Target, a RusA family crossover junction endodeoxyribonuclease from Kurthia: MNEITFTIDGPVQAQQRPRFSRQNGHVRTYDAKESRTYKAHVTRTASRYAPEQLIDSAIELHVVIYRPLTSDIKRSKIQTTKALSGERKPIKKPDIENLVKGIMDGCTGVLWVDDSLVTKLVAEKVFGEEERAEITIKY

Starting minibinder: MSEVEKIVKRLAEKYGDEVKVLSEVKDVLRLRISRRVFEELKREAEEKGIEFDEERSIMPDRPGEPLALHFILDDGRIIIVYAKE

Computed backbone of the complex, before any changes:
Amino acid sequence: MNEITFTIDGPVQAQQRPRFSRQNGHVRTYDAKESRTYKAHVTRTASRYAPEQLIDSAIELHVVIYRPLTSDIKRSKIQTTKALSGERKPIKKPDIENLVKGIMDGCTGVLWVDDSLVTKLVAEKVFGEEERAEITIKY
Amino acid sequence: MSEVEKIVKRLAEKYGDEVKVLSEVKDVLRLRISRRVFEELKREAEEKGIEFDEERSIMPDRPGEPLALHFILDDGRIIIVYAKE
């Protein structure tokens, strides 16, 4: 049995191709085309952990998605503690199944040959101080 | 054929086995290329105004060594080019 574990961080640093205008005093970050889709960010991240041969056997996939604290949570120490402990859950959009689909789409062709290989999926959507997804692939 | 694909094809013809296709599955083409082909591909892409993301080593024993180039094509396909060792 083999295992790959990695984290998909928030906005990709390599996507930022700074363009700025000093005429109005603002610094503007210009993202490349790939930064317009989360799929491309997942693909780039996953590519760092890719085996030379793509996985073509059954996969057990675990995904933990960390949603950012909202401003009402951050204004309260009690609510922040509840959110970070998991007592308070992120129950608003985006839906967990859409987030997982984006991650799986980004891994297809990079880590595995087809997402139909995923025969077991365990996913969680929780609050965290940093927006990220933690991925574990057992195959 | 995109401009990136034309450059890659020409470099593959010129440099032979210094360019290896690892996989072409769904929307993703993965290549492994020599360091000299990596730098030449990067240079030609820059000359043509082709956007890409570049990864290089930050390890102390291999500072700045090339790791990968990532191209997103207009149709959404992705080309990942790994530098050999």
């Amino acid at each position: 049995m083999n295992e790959i574990t990695f984290t998909i961080d928030g906005p990709v640093q390599a996507q930022q191709r700074p363009r700025f205008s000093r005429q109005n005093g603002h610094v503007r970050t210009y993202d490349a085309k790939e930064s317009r889709t989360y799929k491309a960010h997942v693909t780039r991240t996953a590519s760092r952990y890719a085996p030379e041969q793509l996985i073509d056997s059954a996969i057990e996939l675990h995904v933990v998605i960390y949603r950012p604290l909202t401003s009402d949570i951050k204004r309260s120490k009690i609510q922040t503690t509840k959110a970070l402990s998991g007592e308070r859950k992120p129950i608003k959009k985006p839906d967990i199944e859409n987030l997982v689909k984006g991650i799986m789409d980004g891994c297809t062709g990079v880590l595995w040959v087809d997402d139909s290989l995923v025969t077991k999926l365990v996913a969680e959507k929780v609050f965290g101080e940093e927006e990220r997804a933690e991925i574990t692939i057992k195959y | 054929m995109s401009e990136v694909e034309k450059i890659v094809k020409r470099l593959a013809e010129k440099y032979g086995d210094e360019v290896k296709v690892l996989s072409e599955v769904k929307d993703v083409l993965r290549l492994r290329i020599s360091r000299r082909v990596f730098e030449e591909l990067k240079r030609e892409a820059e000359e043509k105004g082709i956007e890409f993301d570049e990864e290089r080593s930050i390890m102390p024993d291999r500072p700045g060594e090339p790791l990968a180039l990532h191209f997103i094509l207009d149709d959404g396909r992705i080309i990942i080019v790994y530098a050999k060792e």

Every verdict on binding here comes from a predicted score, and structures and outcomes alike are computed rather than measured.

## Candidate 1

Binder Ser23, on the first strand, rests against target Leu54. What does Ser23→Asp do?

Prediction: Predicted affinity falls sharply, so the starting sequence remains the working design. Asp23 still touches Leu54, while target Ser47 loses binder Ile80 and gains a hydrogen bond from binder Glu55. A charge beside a hydrophobic leucine is probably costly to desolvate.

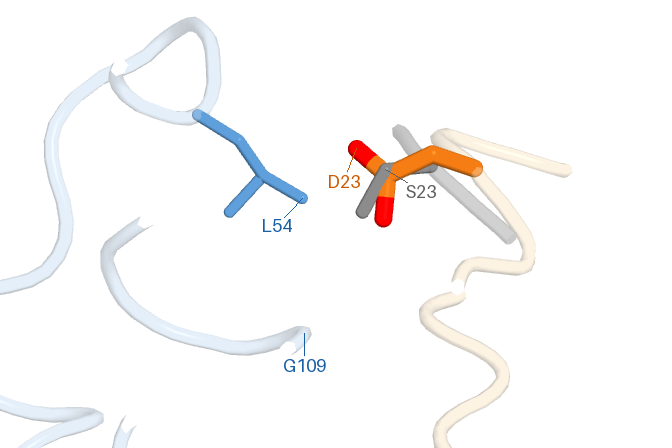
Ser23→Asp near target Leu54 and Gly109, with the old side chain gray, the new one orange and target residues blue. In every panel, a dashed line is a polar contact in that particular model; the text counts only contacts that most of the models share.

## Candidate 2

On the fourth strand, binder His70 lies against Arg44 of the target helix. How does His70→Asp fare?

Prediction: It is inferior by the score and is dropped. Asp70 touches Arg44 without forming a salt bridge, and binder Lys26 loses its bridge to target Asp114 and nears the like-charged target Lys39. The carboxylate may be partly buried without compensation.

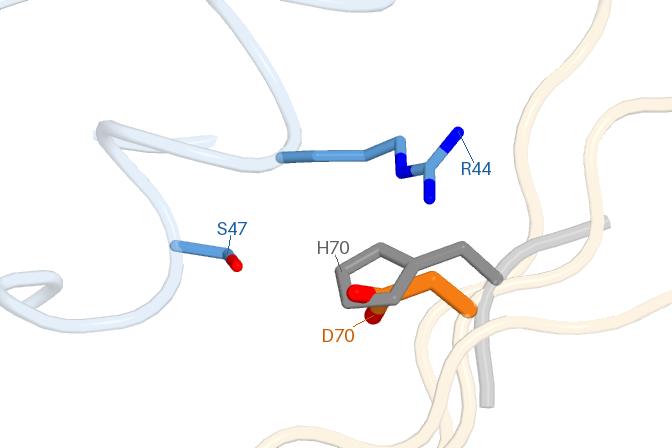
His70→Asp with target Arg44 and Ser47.

## Candidate 3

Binder Ile72, on the same strand, contacts target Ala40. What follows from Ile72→Val?

Prediction: Predicted binding is about the same, and Ile72 stays. The shorter valine only grazes Ala40, but binder Ile78 now reaches that residue, perhaps making up the difference.

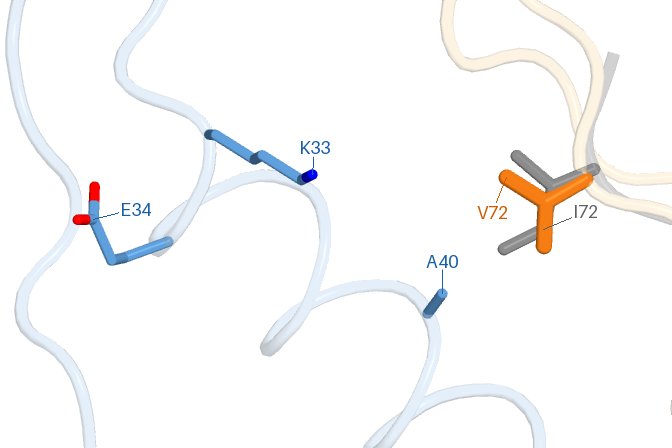
Ile72→Val with target Lys33, Glu34 and Ala40.

## Candidate 4

Binder Leu22, on the first strand, leans on target Glu52. What is the effect of Leu22→Lys?

Prediction: Predicted binding is much weaker, and leucine is retained. Lys22 forms a salt bridge with Glu52, but binder Arg30 loses its hydrogen bond to the target Pro51 backbone, and binder Ser23 and Val28 part from target Leu54 and Val110. The new charge pair apparently cannot repay the disturbance around it.

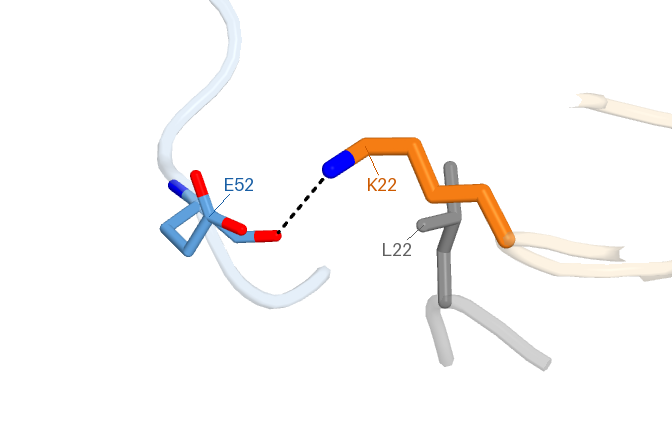
Leu22→Lys beside target Glu52.

## Candidate 5

Binder Ser23 touches target Leu54, and binder Asp53, on the third strand, forms a salt bridge with target Arg44. What happens with Ser23→Leu/Asp53→Leu?

Prediction: The pair is far inferior by the score and is discarded. The binder cannot be placed reliably, so there are no new contacts to interpret. Leucine cannot supply the salt bridge, but either substitution could be responsible.

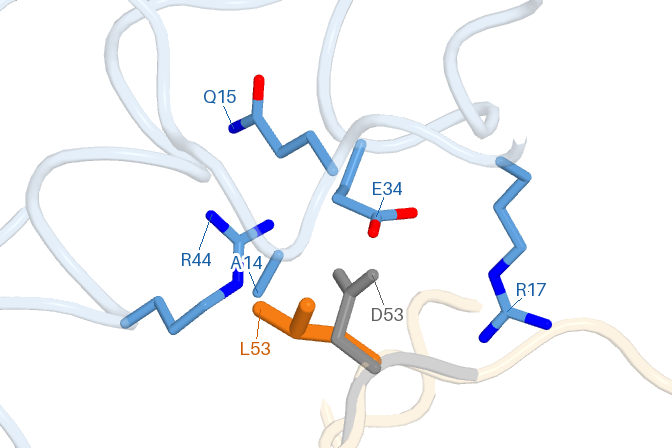
Asp53→Leu, with the variant laid onto the earlier design's pose, near target Ala14, Gln15, Arg17, Glu34 and Arg44.

## Candidate 6

Asp74 sits in a binder loop without a consistent target partner. How does Asp74→Glu compare?

Prediction: Predicted affinity holds level, so Asp74 remains. Glu74 just brushes target Arg36, probably too lightly to matter.

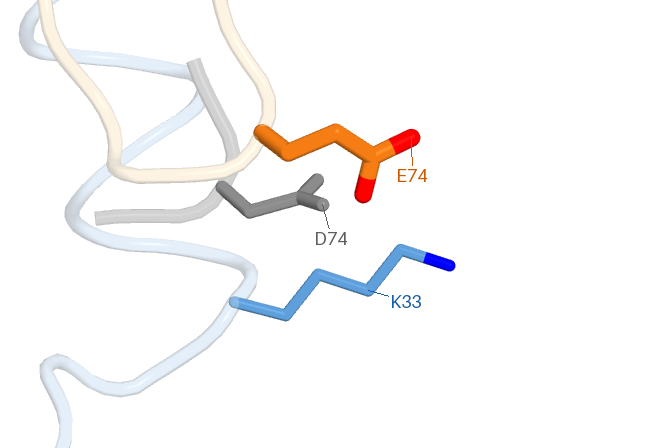
Asp74→Glu near target Lys33.

## Candidate 7

Binder Glu55, on the third strand, forms a salt bridge with target Arg48, while binder Ala68, on the fourth, makes no lasting contact. What does Glu55→Asp/Ala68→Ile do?

Prediction: Predicted affinity rises, and both substitutions enter the working design. Asp55 keeps the bridge, and Ile68 presses against Arg48. Binder Ser57 and Ile58 now hydrogen-bond to the Arg48 backbone, and Ile58 also meets target Tyr49. A snugger fit around the arginine is a likely reason, though neither substitution is tested alone.

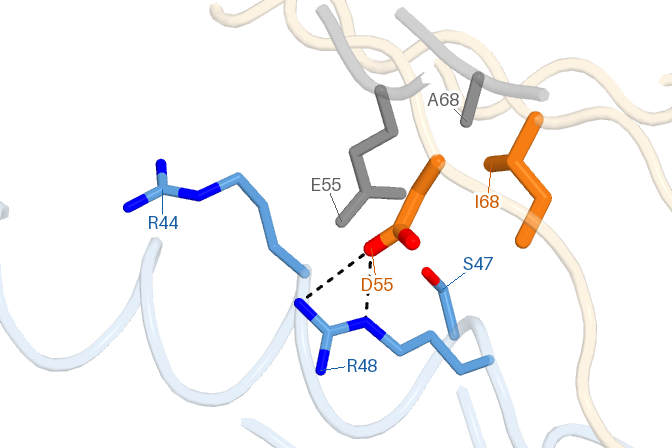
Glu55→Asp/Ala68→Ile with target Arg44, Ser47 and Arg48.

## Candidate 8

Binder Val81, on the fifth strand, has no regular contact with the target. What comes of Val81→Thr?

Prediction: The score is essentially unchanged, and valine stays. The similarly sized threonine finds no partner either, which presumably explains the tie.

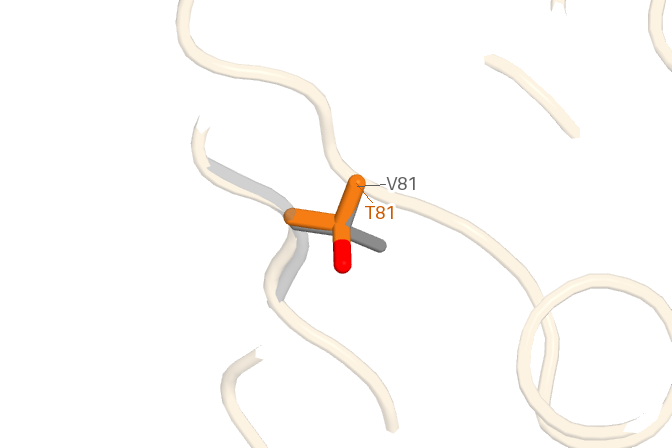
Val81→Thr, with no target residue close enough to draw.

## Candidate 9

From the second strand, binder Arg30 hydrogen-bonds to the backbone of target Pro51 and Glu52 and lies along target Leu54. How does Arg30→Tyr fare?

Prediction: Predicted binding is far weaker, so arginine is kept. Tyr30 touches Leu54 but makes neither hydrogen bond, and binder Val25 loses target Leu54 and Val113. The rigid ring seems unable to replace arginine's donors and may displace neighboring packing.

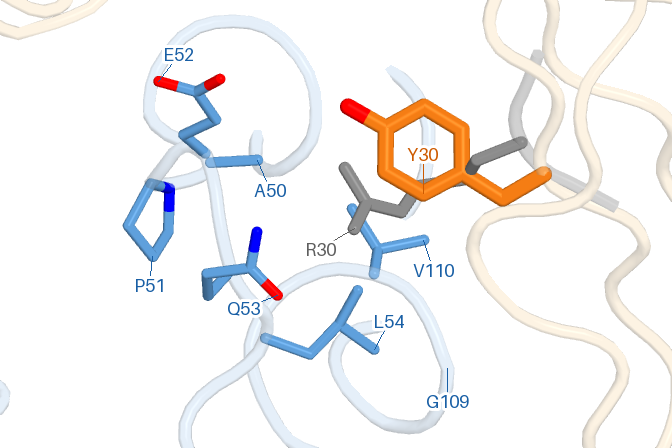
Arg30→Tyr with target Ala50 through Leu54, Gly109 and Val110.

## Candidate 10

Ser57, in a binder loop, hydrogen-bonds to the backbone of target Arg48. What follows from Ser57→Gly?

Prediction: This candidate is superior by the score and becomes the working design. Gly57 hardly reaches Arg48, but binder Asp61 now contacts target Pro51 and hydrogen-bonds to the target Glu52 backbone. Glycine's backbone freedom may let the rest of the loop settle onto the target.

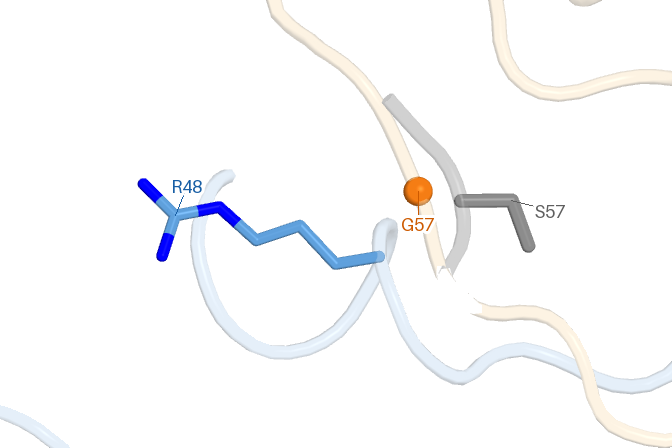
Ser57→Gly beside target Arg48.

## Candidate 11

Binder Arg56, on the third strand, grazes target Arg48, and Asp61 in the following binder loop engages target Pro51 and Glu52. What is the effect of Arg56→Ala/Asp61→Pro?

Prediction: Predicted affinity falls, and neither substitution is kept. The pose shifts, neither new residue holds a contact, and binder Arg62 lets go of target Ala50 and Glu52. Proline may reshape the loop, but its effect cannot be separated from that of Ala56.

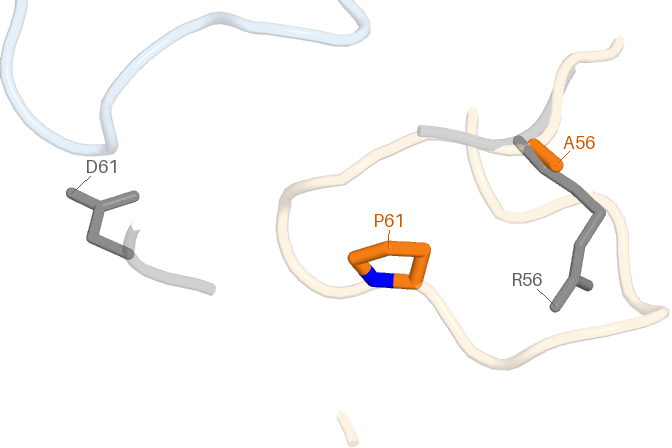
Arg56→Ala/Asp61→Pro, with the old binder laid onto the new pose and no target residue close enough to draw.

## Candidate 12

In the working design, binder Leu22 only skims target Glu52. What does Leu22→Phe do?

Prediction: Weaker predicted binding leaves Leu22 in place. Phe22 sits against Glu52, while binder Arg62 loses both that residue and its hydrogen bond to the target Ala50 backbone. The ring may compete with the loop for space.

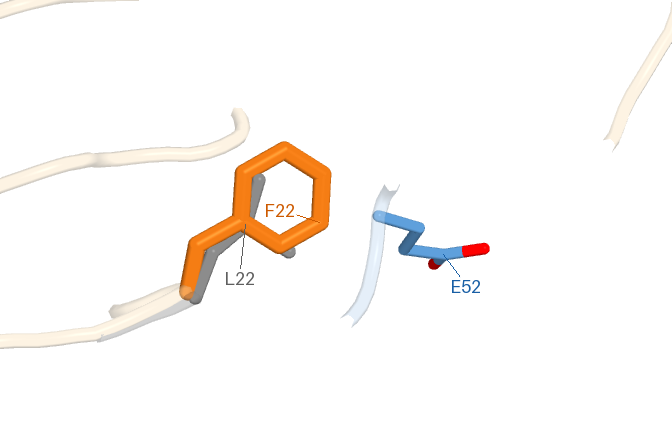
Leu22→Phe beside target Glu52.

## Candidate 13

Binder loop residue Arg62 hydrogen-bonds to the target Ala50 backbone and touches target Glu52. How does Arg62→Pro compare?

Prediction: The two are about even by the score, and Arg62 stays. Pro62 gives up the hydrogen bond but still touches Glu52, and binder Asp61 now bonds to that residue backbone to backbone. This rearrangement may offset the loss.

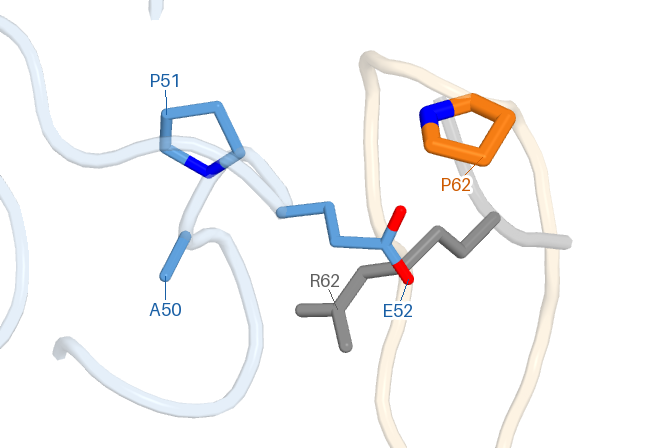
Arg62→Pro with target Ala50, Pro51 and Glu52.

## Candidate 14

With Gly57 in the binder, its Arg30 still grips the backbone of target Pro51 and Glu52 and touches target Leu54. What does Arg30→Tyr do in this setting?

Prediction: Again predicted affinity falls steeply, and the substitution is rejected. Tyr30 contacts target Ala50 as well as Leu54, but both hydrogen bonds vanish, as does the packing of binder Val25 against target Leu54 and Val113. The repeat suggests that extra ring contact cannot replace these interactions.

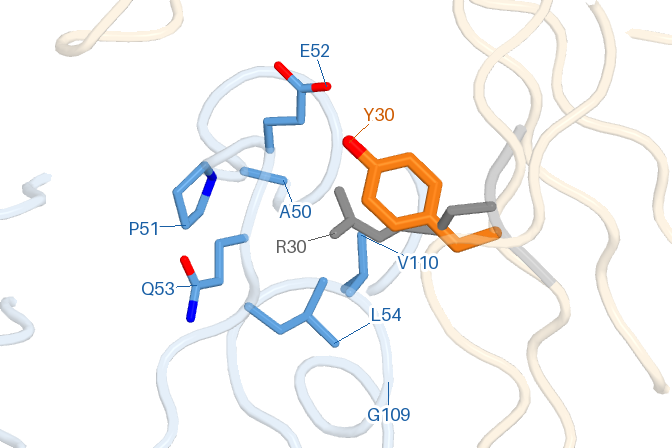
Arg30→Tyr among target Ala50 through Leu54, Gly109 and Val110.

## Candidate 15

Binder His70 now touches target Arg44 and Ser47 and hydrogen-bonds to the latter. What comes of His70→Gln?

Prediction: Predicted binding scarcely moves, so the working design is unchanged. Gln70 still lies against Arg44 and hydrogen-bonds to the backbone of target Ala40 and Arg44. One set of polar contacts seems to replace another of similar worth.

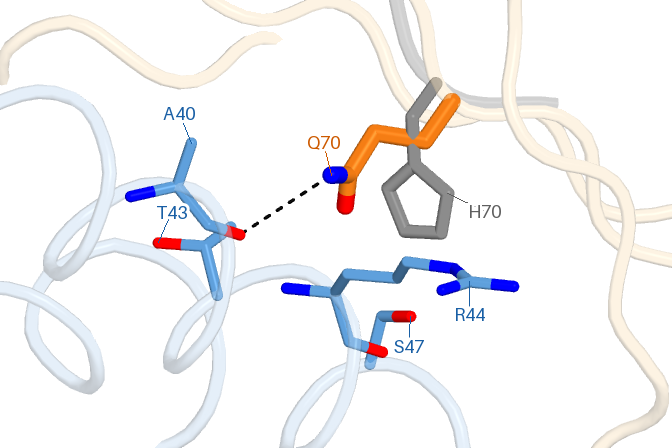
His70→Gln with target Ala40, Thr43, Arg44 and Ser47.

## Candidate 16

Starting again from binder His70, in contact with target Arg44 and Ser47, how does His70→Phe fare?

Prediction: Predicted binding is stronger, and Phe70 joins the working design. The ring covers target Thr43 and Arg44, with no hydrogen bond to Ser47. Burying the nonpolar parts of these helix residues is probably worth more than that bond.

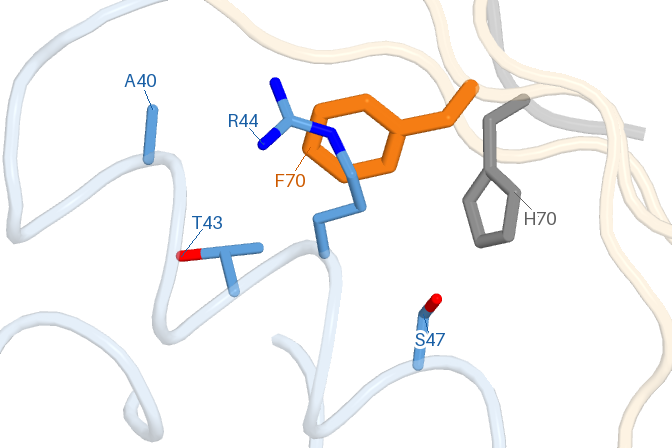
His70→Phe with target Ala40, Thr43, Arg44 and Ser47.

## Candidate 17

Binder loop residue Pro63 has no persistent target contact, while binder Phe70 rests on target Thr43 and Arg44. What follows from Pro63→Asp/Phe70→Gln?

Prediction: By the score the pair is far inferior, and it is set aside. Asp63 finds no partner, and Gln70 again bonds to the backbone of target Ala40 and Arg44. Since glutamine earlier only matched histidine, losing the phenyl ring likely explains part of the fall. Removing proline may also loosen the loop, but that substitution is not tested alone.

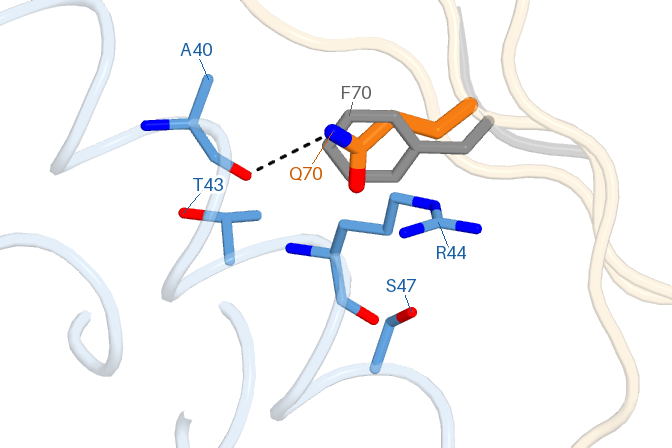
Phe70→Gln with target Ala40, Thr43, Arg44 and Ser47.

## What this target wants

The best design is candidate 16, which carries Glu55→Asp/Ser57→Gly/Ala68→Ile/His70→Phe and has far stronger predicted binding than the start.

Final sequence: MSEVEKIVKRLAEKYGDEVKVLSEVKDVLRLRISRRVFEELKREAEEKGIEFDEDRGIMPDRPGEPLILFFILDDGRIIIVYAKE

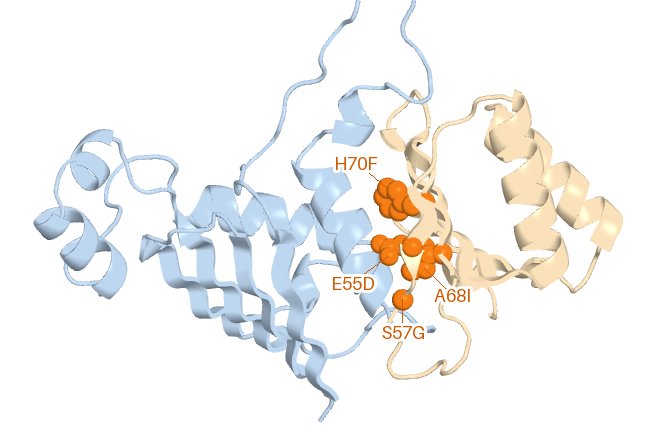
The final complex, with the target pale blue, the binder pale orange and side chains that differ from the start as orange spheres.

Along the target helix, the predictions favor acidic partners for the arginines together with hydrophobic cover. Binder Asp53 and Asp55 pair with target Arg44 and Arg48, binder Ile68 lies against Arg48, and binder Phe70 covers target Thr43 and Arg44. At position 70, phenylalanine beats histidine, glutamine matches histidine and aspartate trails it.

At the target loop from Ala50 to Leu54, they favor hydrogen bonds to the backbone, notably from binder Arg30, with small nonpolar Val25 alongside it against target Leu54 and Val113. Glycine at binder position 57 appears to help the binder's Asp61 reach the same target loop. The substitutions tried at binder positions 62, 72, 74 and 81 make little difference.

The predictions disfavor tyrosine at binder position 30, aspartate at 23, and lysine or phenylalanine at 22, as well as the pairs Ser23→Leu/Asp53→Leu, Arg56→Ala/Asp61→Pro and Pro63→Asp/Phe70→Gln. Around target Glu52, they favor preserving the backbone hydrogen bonds and nearby packing over adding a side-chain contact at their expense.